Biochemist: The surface in question is a patch of helices and a long loop on a VapC-family toxin from Stappia, where acidic, basic and apolar side chains sit close together. The binder is an antibody Fv that lays all three heavy-chain CDRs and the first two light-chain CDRs on it. Residues marked H: or L: are the binder's, numbered sequentially along each chain; unmarked ones are the toxin's.

The toxin: MISGRVYLDANVFIVLAEGQLDARRAPLTHFVAGCASVDQLRPCTCEITLAELLVRPFRDGNDRLVNMYSDWISSQSSWLDVGPVSREALYDAALLRQLHPSLKLPDAIHLSAALGFECRYFLTFDSRLPSNVSLAASRHRRGGKPVELKVEAPTQSVVDFLLDTPQ

The starting Fv, our first template: VH: EVQLVESGGGLVQPKGSLKLSCATSGFRLRRFAMHWVRQAPGKDLEWVARIGIKKHDYATYYAASVKDRITISRDDSQSMLYLEMNSLRSEDTAMYYCVRTPPGASDLTLDFWGQGTTLTVSS VL: EIQMTQTTSSLSASLGDRVTISCRASQDIHGRLNWYQQQPDGAVKLLIYYSGFLESGVPSRFSGSGSGTDYSLTITNLEQEDIATYFCQQGMRIPPTFGGGTKLEIK

Structural biologist: Everything said here about structure or binding comes from computed models, and none of it has been measured.

Biochemist: Trial 1 combines H:isoleucine 53 to aspartate in CDR-H2, L:glycine 31 to histidine in CDR-L1 and L:phenylalanine 53 to serine in CDR-L2. What happens?

Structural biologist: Together they are predicted to destabilize the complex strongly, so the template stays. H:Ile53 packed on Ser78, and H:Asp53 holds nothing steadily. L:Phe53 lay against Arg64, Leu65 and Met68; L:Ser53 keeps only a hydrogen bond to Arg64. L:His31 does gain contact with Asp63 and Arg64, where glycine had none. The likely cost is the apolar surface lost with the phenylalanine, though the trio can't be separated.

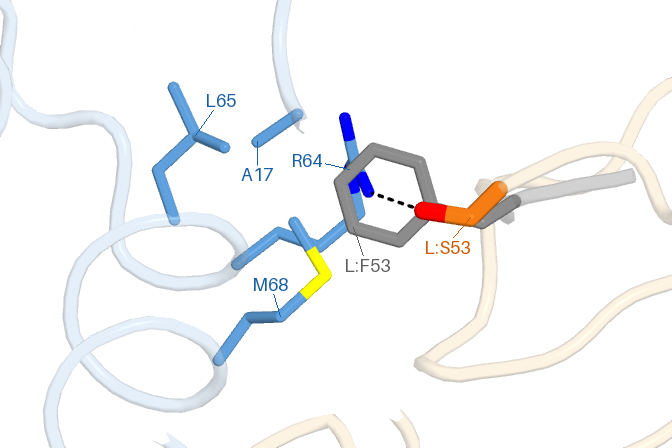
Close-up of L:phenylalanine 53 to serine, old side chain gray, new one orange and target residues blue, with Ala17, Arg64, Leu65 and Met68 drawn. The close-ups each come from a single predicted structure, whose polar contacts are dashed; some don't hold up in repeat predictions, and the text doesn't count them.

Biochemist: Trial 2 takes H:arginine 31 to lysine in CDR-H1, H:isoleucine 53 to asparagine and L:phenylalanine 53 to serine.

Structural biologist: Predicted affinity decreases sharply, and the model no longer settles on a reliable placement, so there are no new contacts to read. In the template, H:Arg31 hydrogen-bonds the backbone of Val38, Asp39 and Leu41 while sitting near the like-charged Arg42. Two apolar side chains become polar here, which probably weakens the packing on Ser78 and Met68. The lysine's own effect stays hidden.

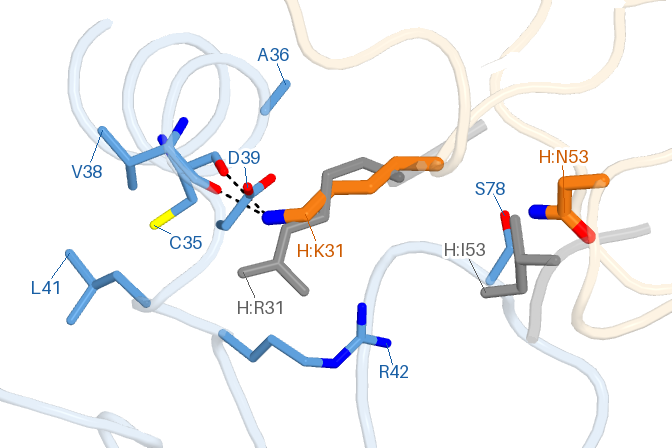
Close-up of H:arginine 31 to lysine and H:isoleucine 53 to asparagine, with Cys35, Ala36, Val38, Asp39, Leu41, Arg42 and Ser78 drawn.

Biochemist: Trial 3, from the same template: H:phenylalanine 27 to aspartate and H:arginine 28 to serine, both in CDR-H1, with L:tyrosine 50 to phenylalanine in CDR-L2.

Structural biologist: The set is computed to be highly unfavorable, again without a dependable pose. H:Phe27 only grazed Ala36, whereas H:Arg28 paired with Asp39 and bonded Ala36 backbone to backbone. L:Tyr50 packed on Met68 and Asp71 and hydrogen-bonded Asp71. Phenylalanine keeps the ring but has no hydroxyl for that bond, a plausible part of the loss.

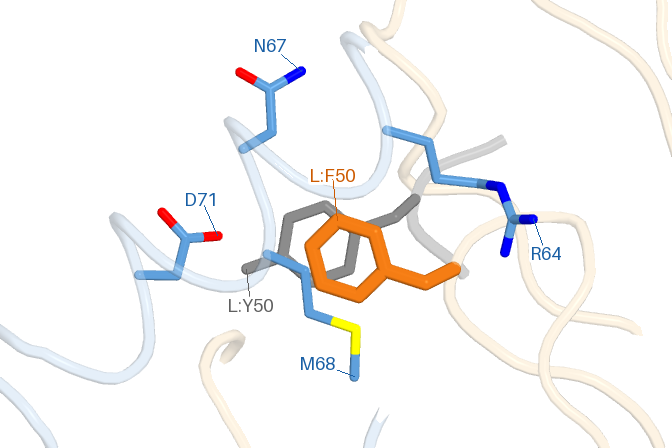
Close-up of L:tyrosine 50 to phenylalanine, with Arg64, Asn67, Met68 and Asp71 drawn.

Biochemist: Trial 4 has H:phenylalanine 32 to tryptophan in CDR-H1, H:glycine 104 to leucine in CDR-H3 and L:tyrosine 50 to histidine.

Structural biologist: This is expected to hurt badly, and the template stands. H:Phe32 packed on Ala36, and H:Gly104 gave Trp72 a backbone hydrogen bond. Histidine is smaller than tyrosine and lacks its phenol, so it may serve Met68 and Asp71 less well. With no trustworthy pose, blame can't be divided.

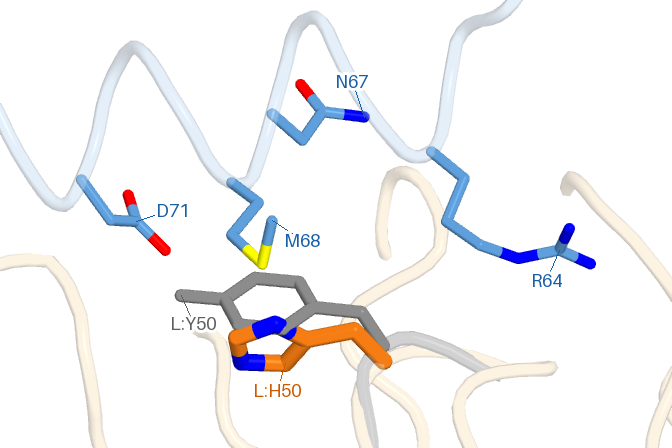
Close-up of L:tyrosine 50 to histidine, the variant laid onto the earlier design's pose, with Arg64, Asn67, Met68 and Asp71 drawn.

Biochemist: In trial 5, H:alanine 105 goes to glycine in CDR-H3, L:tyrosine 50 to arginine and L:phenylalanine 53 to tryptophan.

Structural biologist: The predicted effect is strongly negative, and the binder's placement is lost. H:Ala105 made only slight contact with Trp72 and Trp79. Arginine at L:50 brings positive charge beside Arg64, which may repel it. Whether the larger ring at L:53 matters is unclear.

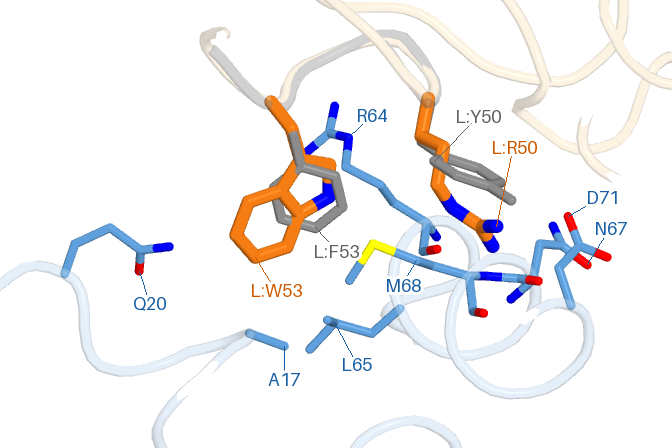
Close-up of L:tyrosine 50 to arginine and L:phenylalanine 53 to tryptophan, the variant laid onto the earlier design's pose, with Ala17, Gln20, Arg64, Leu65, Asn67, Met68 and Asp71 drawn.

Biochemist: Trial 6 pairs H:arginine 28 to aspartate and H:phenylalanine 32 to tryptophan with L:tyrosine 50 to glutamine.

Structural biologist: A large drop in predicted affinity, with no usable pose, leaves the template unchanged. H:Arg28 had a salt bridge to Asp39; an aspartate there would instead set two negative charges near each other. That probably contributes, but glutamine also removes the aromatic ring at L:50.

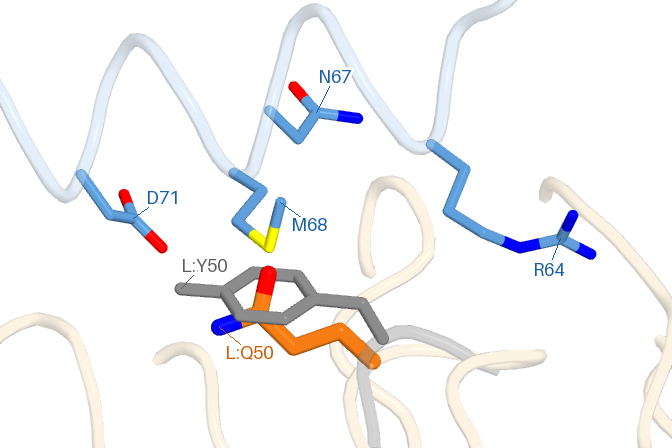
Close-up of L:tyrosine 50 to glutamine, the variant laid onto the earlier design's pose, with Arg64, Asn67, Met68 and Asp71 drawn.

Biochemist: Trial 7 tests H:arginine 31 to aspartate, H:histidine 56 to serine in CDR-H2 and L:tyrosine 50 to lysine.

Structural biologist: These mutations are predicted to destabilize the complex by a wide margin, and the pose is unreliable. H:His56 had hydrogen-bonded the backbone of Ser75 and packed on Gln76. At H:31, a shorter, acidic side chain near Asp39 looks unsuited to the work arginine did, although Arg42 could have attracted it. The three effects remain mixed.

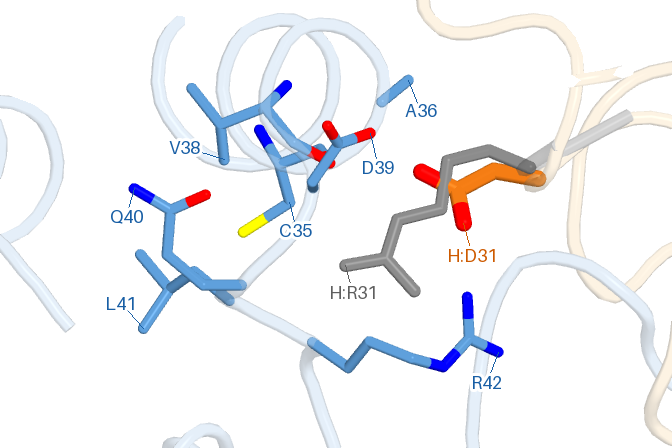
Close-up of H:arginine 31 to aspartate, the variant laid onto the earlier design's pose, with Cys35, Ala36, Val38, Asp39, Gln40, Leu41 and Arg42 drawn.

Biochemist: Trial 8, still on the starting Fv: H:glycine 104 to leucine, L:glycine 31 to histidine and L:glycine 52 to asparagine in CDR-L2.

Structural biologist: This trio is computed to be favorable, and all three mutations enter the template. H:Leu104 now packs on Leu16, Val32, Trp72 and Trp79 and keeps the backbone bond to Trp72. L:His31 reaches Asp63 and Arg64, and L:Asn52 packs on and hydrogen-bonds Arg64, while L:Tyr50 and L:Ser51 give up their bonds to it. An apolar side chain among apolar neighbors is the likeliest gain, but the credit is shared.

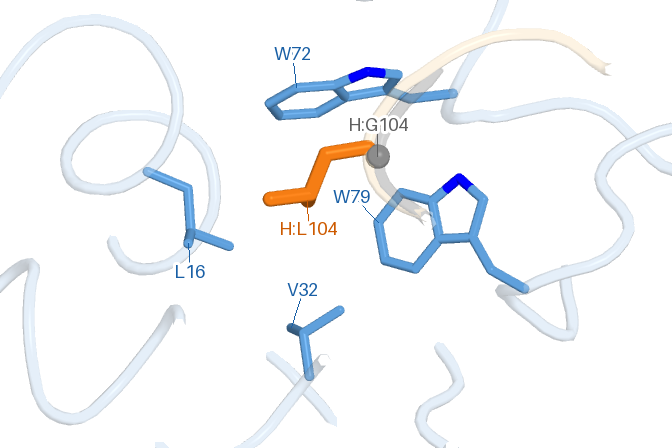
Close-up of H:glycine 104 to leucine, with Leu16, Val32, Trp72 and Trp79 drawn.

Biochemist: On that new template, trial 9 makes H:phenylalanine 27 and H:phenylalanine 32 both tryptophan, and L:histidine 31 to alanine.

Structural biologist: Predicted affinity decreases, plainly but less drastically than in the earlier losses, and the template holds. H:Trp32 still packs on Ala36 and even adds a hydrogen bond to its backbone. H:Trp27 merely brushes Ser37. L:Ala31 stays on Arg64 but loses Asp63, perhaps because it is smaller, and that may be part of the cost.

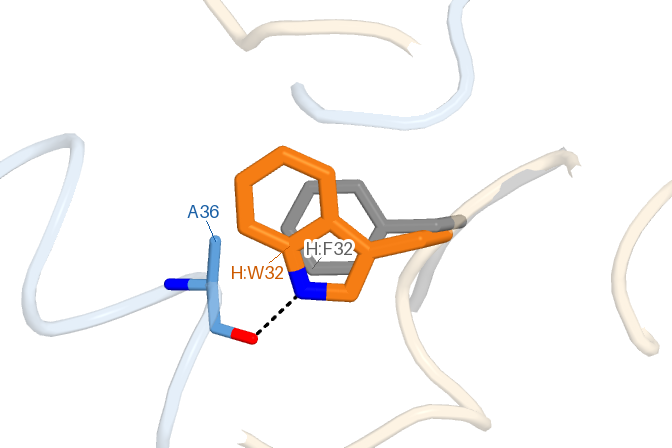
Close-up of H:phenylalanine 32 to tryptophan, with Ala36 drawn.

Biochemist: Trial 10 carries H:arginine 28 to valine, H:arginine 31 to lysine and L:histidine 30 to asparagine in CDR-L1.

Structural biologist: They are predicted to stabilize the complex, and all three join the template. H:Val28 gives up the salt bridge to Asp39 but keeps its backbone pairing with Ala36. H:Lys31 hydrogen-bonds the backbone of Cys35, Val38, Asp39 and Leu41 and no longer crowds Arg42, so eased charge repulsion may help. L:Asn30 retains the backbone bond to Asn67. No single mutation can claim the gain.

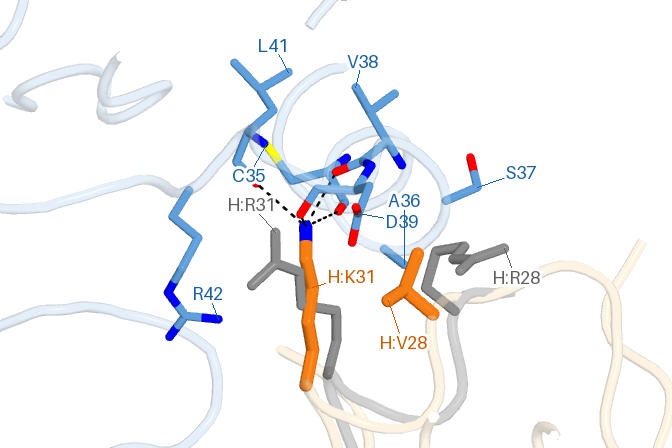
Close-up of H:arginine 31 to lysine and H:arginine 28 to valine, with Cys35, Ala36, Ser37, Val38, Asp39, Leu41 and Arg42 drawn.

Biochemist: From there, trial 11 changes H:isoleucine 53 to aspartate, H:histidine 56 to asparagine and H:proline 103 to leucine in CDR-H3.

Structural biologist: The combination is expected to hurt, to a clear but not extreme degree, so it is dropped. The contacts explain this poorly. H:Asp53 hydrogen-bonds Ser78, and H:Leu103 adds Ala36 and a backbone bond to Trp79 to proline's packing on Val32 and Trp79. Against that, H:Asn56 loses its packing on Gln76, and H:Leu104 lets go of Leu16, a possible apolar cost.

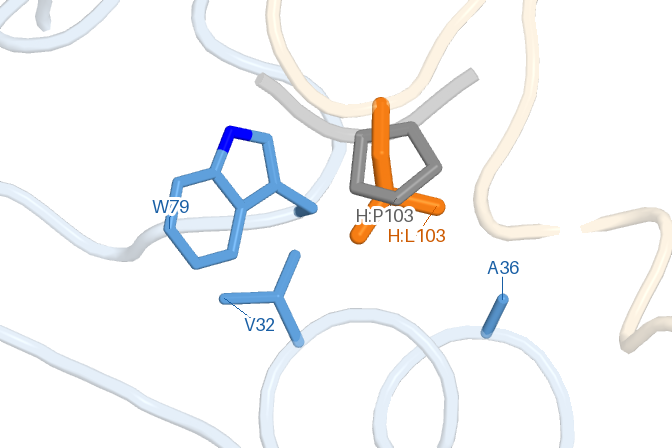
Close-up of H:proline 103 to leucine, with Val32, Ala36 and Trp79 drawn.

Biochemist: Trial 12 keeps the trial 10 template and takes H:arginine 30 to leucine in CDR-H1, H:isoleucine 53 to valine and L:asparagine 30 to aspartate.

Structural biologist: The predicted effect is heavily negative. H:Arg30 had a salt bridge with Asp39 and a hydrogen bond to its backbone; H:Leu30 has no steady contact. H:Val53 scarcely meets Ser78. L:Asp30 gains a side-chain bond to Asn67 but sits near the like-charged Asp63. Unfavorable charge changes on both chains probably matter.

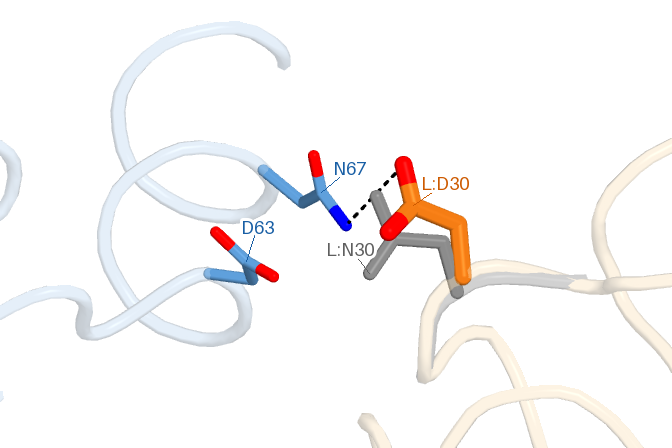
Close-up of L:asparagine 30 to aspartate, with Asp63 and Asn67 drawn.

Biochemist: Trial 13 uses H:phenylalanine 27 to tryptophan, L:asparagine 30 to alanine and L:tyrosine 50 to asparagine.

Structural biologist: Computed as severely unfavorable, it leaves the template alone. H:Trp27 still packs on Ala36, and L:Ala30 preserves the backbone bond to Asn67. The visible damage is at L:50, where asparagine touches only Met68 and loses Arg64 and Asp71. Losing both ring and hydroxyl is the likely reason.

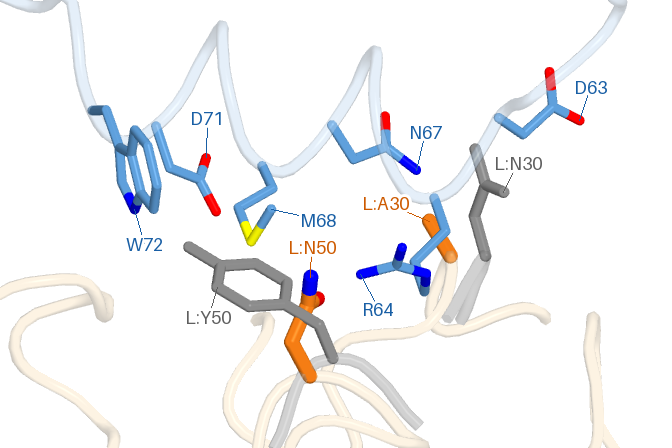
Close-up of L:tyrosine 50 to asparagine and L:asparagine 30 to alanine, with Asp63, Arg64, Asn67, Met68, Asp71 and Trp72 drawn.

Biochemist: Trial 14 brings H:alanine 105 to proline, H:aspartate 107 to serine in CDR-H3 and L:arginine 32 to tyrosine in CDR-L1.

Structural biologist: Predicted affinity falls steeply, and no credible pose remains. H:Asp107 had hydrogen-bonded Ser78, while L:Arg32 packed on Asn67 and formed a salt bridge with Asp71. Tyrosine carries no positive charge to replace that bridge, which may explain part of the loss.

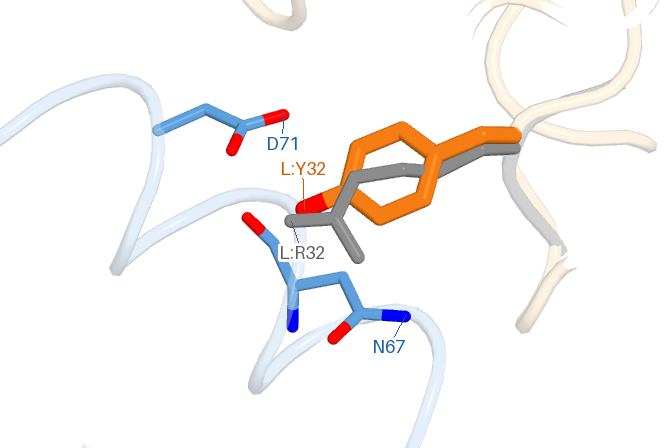
Close-up of L:arginine 32 to tyrosine, the variant laid onto the earlier design's pose, with Asn67 and Asp71 drawn.

Biochemist: Which design ends up on top?

Structural biologist: The trial 10 template, predicted to bind better than the start. It carries H:Val28, H:Lys31, H:Leu104, L:Asn30, L:His31 and L:Asn52.

The best design: VH: EVQLVESGGGLVQPKGSLKLSCATSGFVLRKFAMHWVRQAPGKDLEWVARIGIKKHDYATYYAASVKDRITISRDDSQSMLYLEMNSLRSEDTAMYYCVRTPPLASDLTLDFWGQGTTLTVSS VL: EIQMTQTTSSLSASLGDRVTISCRASQDINHRLNWYQQQPDGAVKLLIYYSNFLESGVPSRFSGSGSGTDYSLTITNLEQEDIATYFCQQGMRIPPTFGGGTKLEIK

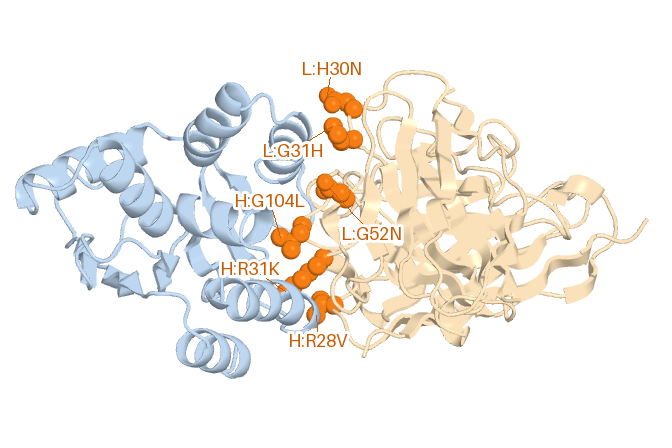
The whole final complex, with the target pale blue, the binder pale orange and the side chains that differ from the start as orange spheres.

Biochemist: So what does this toxin want from a binder?

Structural biologist: The predictions favor an apolar side chain at H:104, among Leu16, Val32, Trp72 and Trp79, though leucine gained only alongside L:His31 and L:Asn52 and failed in other company. They favor tyrosine at L:50, over Met68 and Asp71: every replacement sat in a badly losing trial, though never alone. Phenylalanine at L:53 and isoleucine at H:53 also look worth keeping, with the same caveat.

Biochemist: And the charges?

Structural biologist: Keep positive charge at H:30 for Asp39 and at L:32 for Asp71. Lysine suits H:31 in the best design, yet it also appeared in a losing set. H:28 tolerates losing its positive charge, since valine is in the best design, but serine and aspartate came only with losses. At L:30, asparagine is favored over aspartate or alanine, although the backbone bond to Asn67 survives in all of them, so that bond can't be the whole story. Best avoided are acids near Asp39 or Asp63, extra positive charge near Arg64, and tryptophan at H:27 or H:32, which never appeared in a gain. Because the mutations came in threes, these are leanings, not proofs.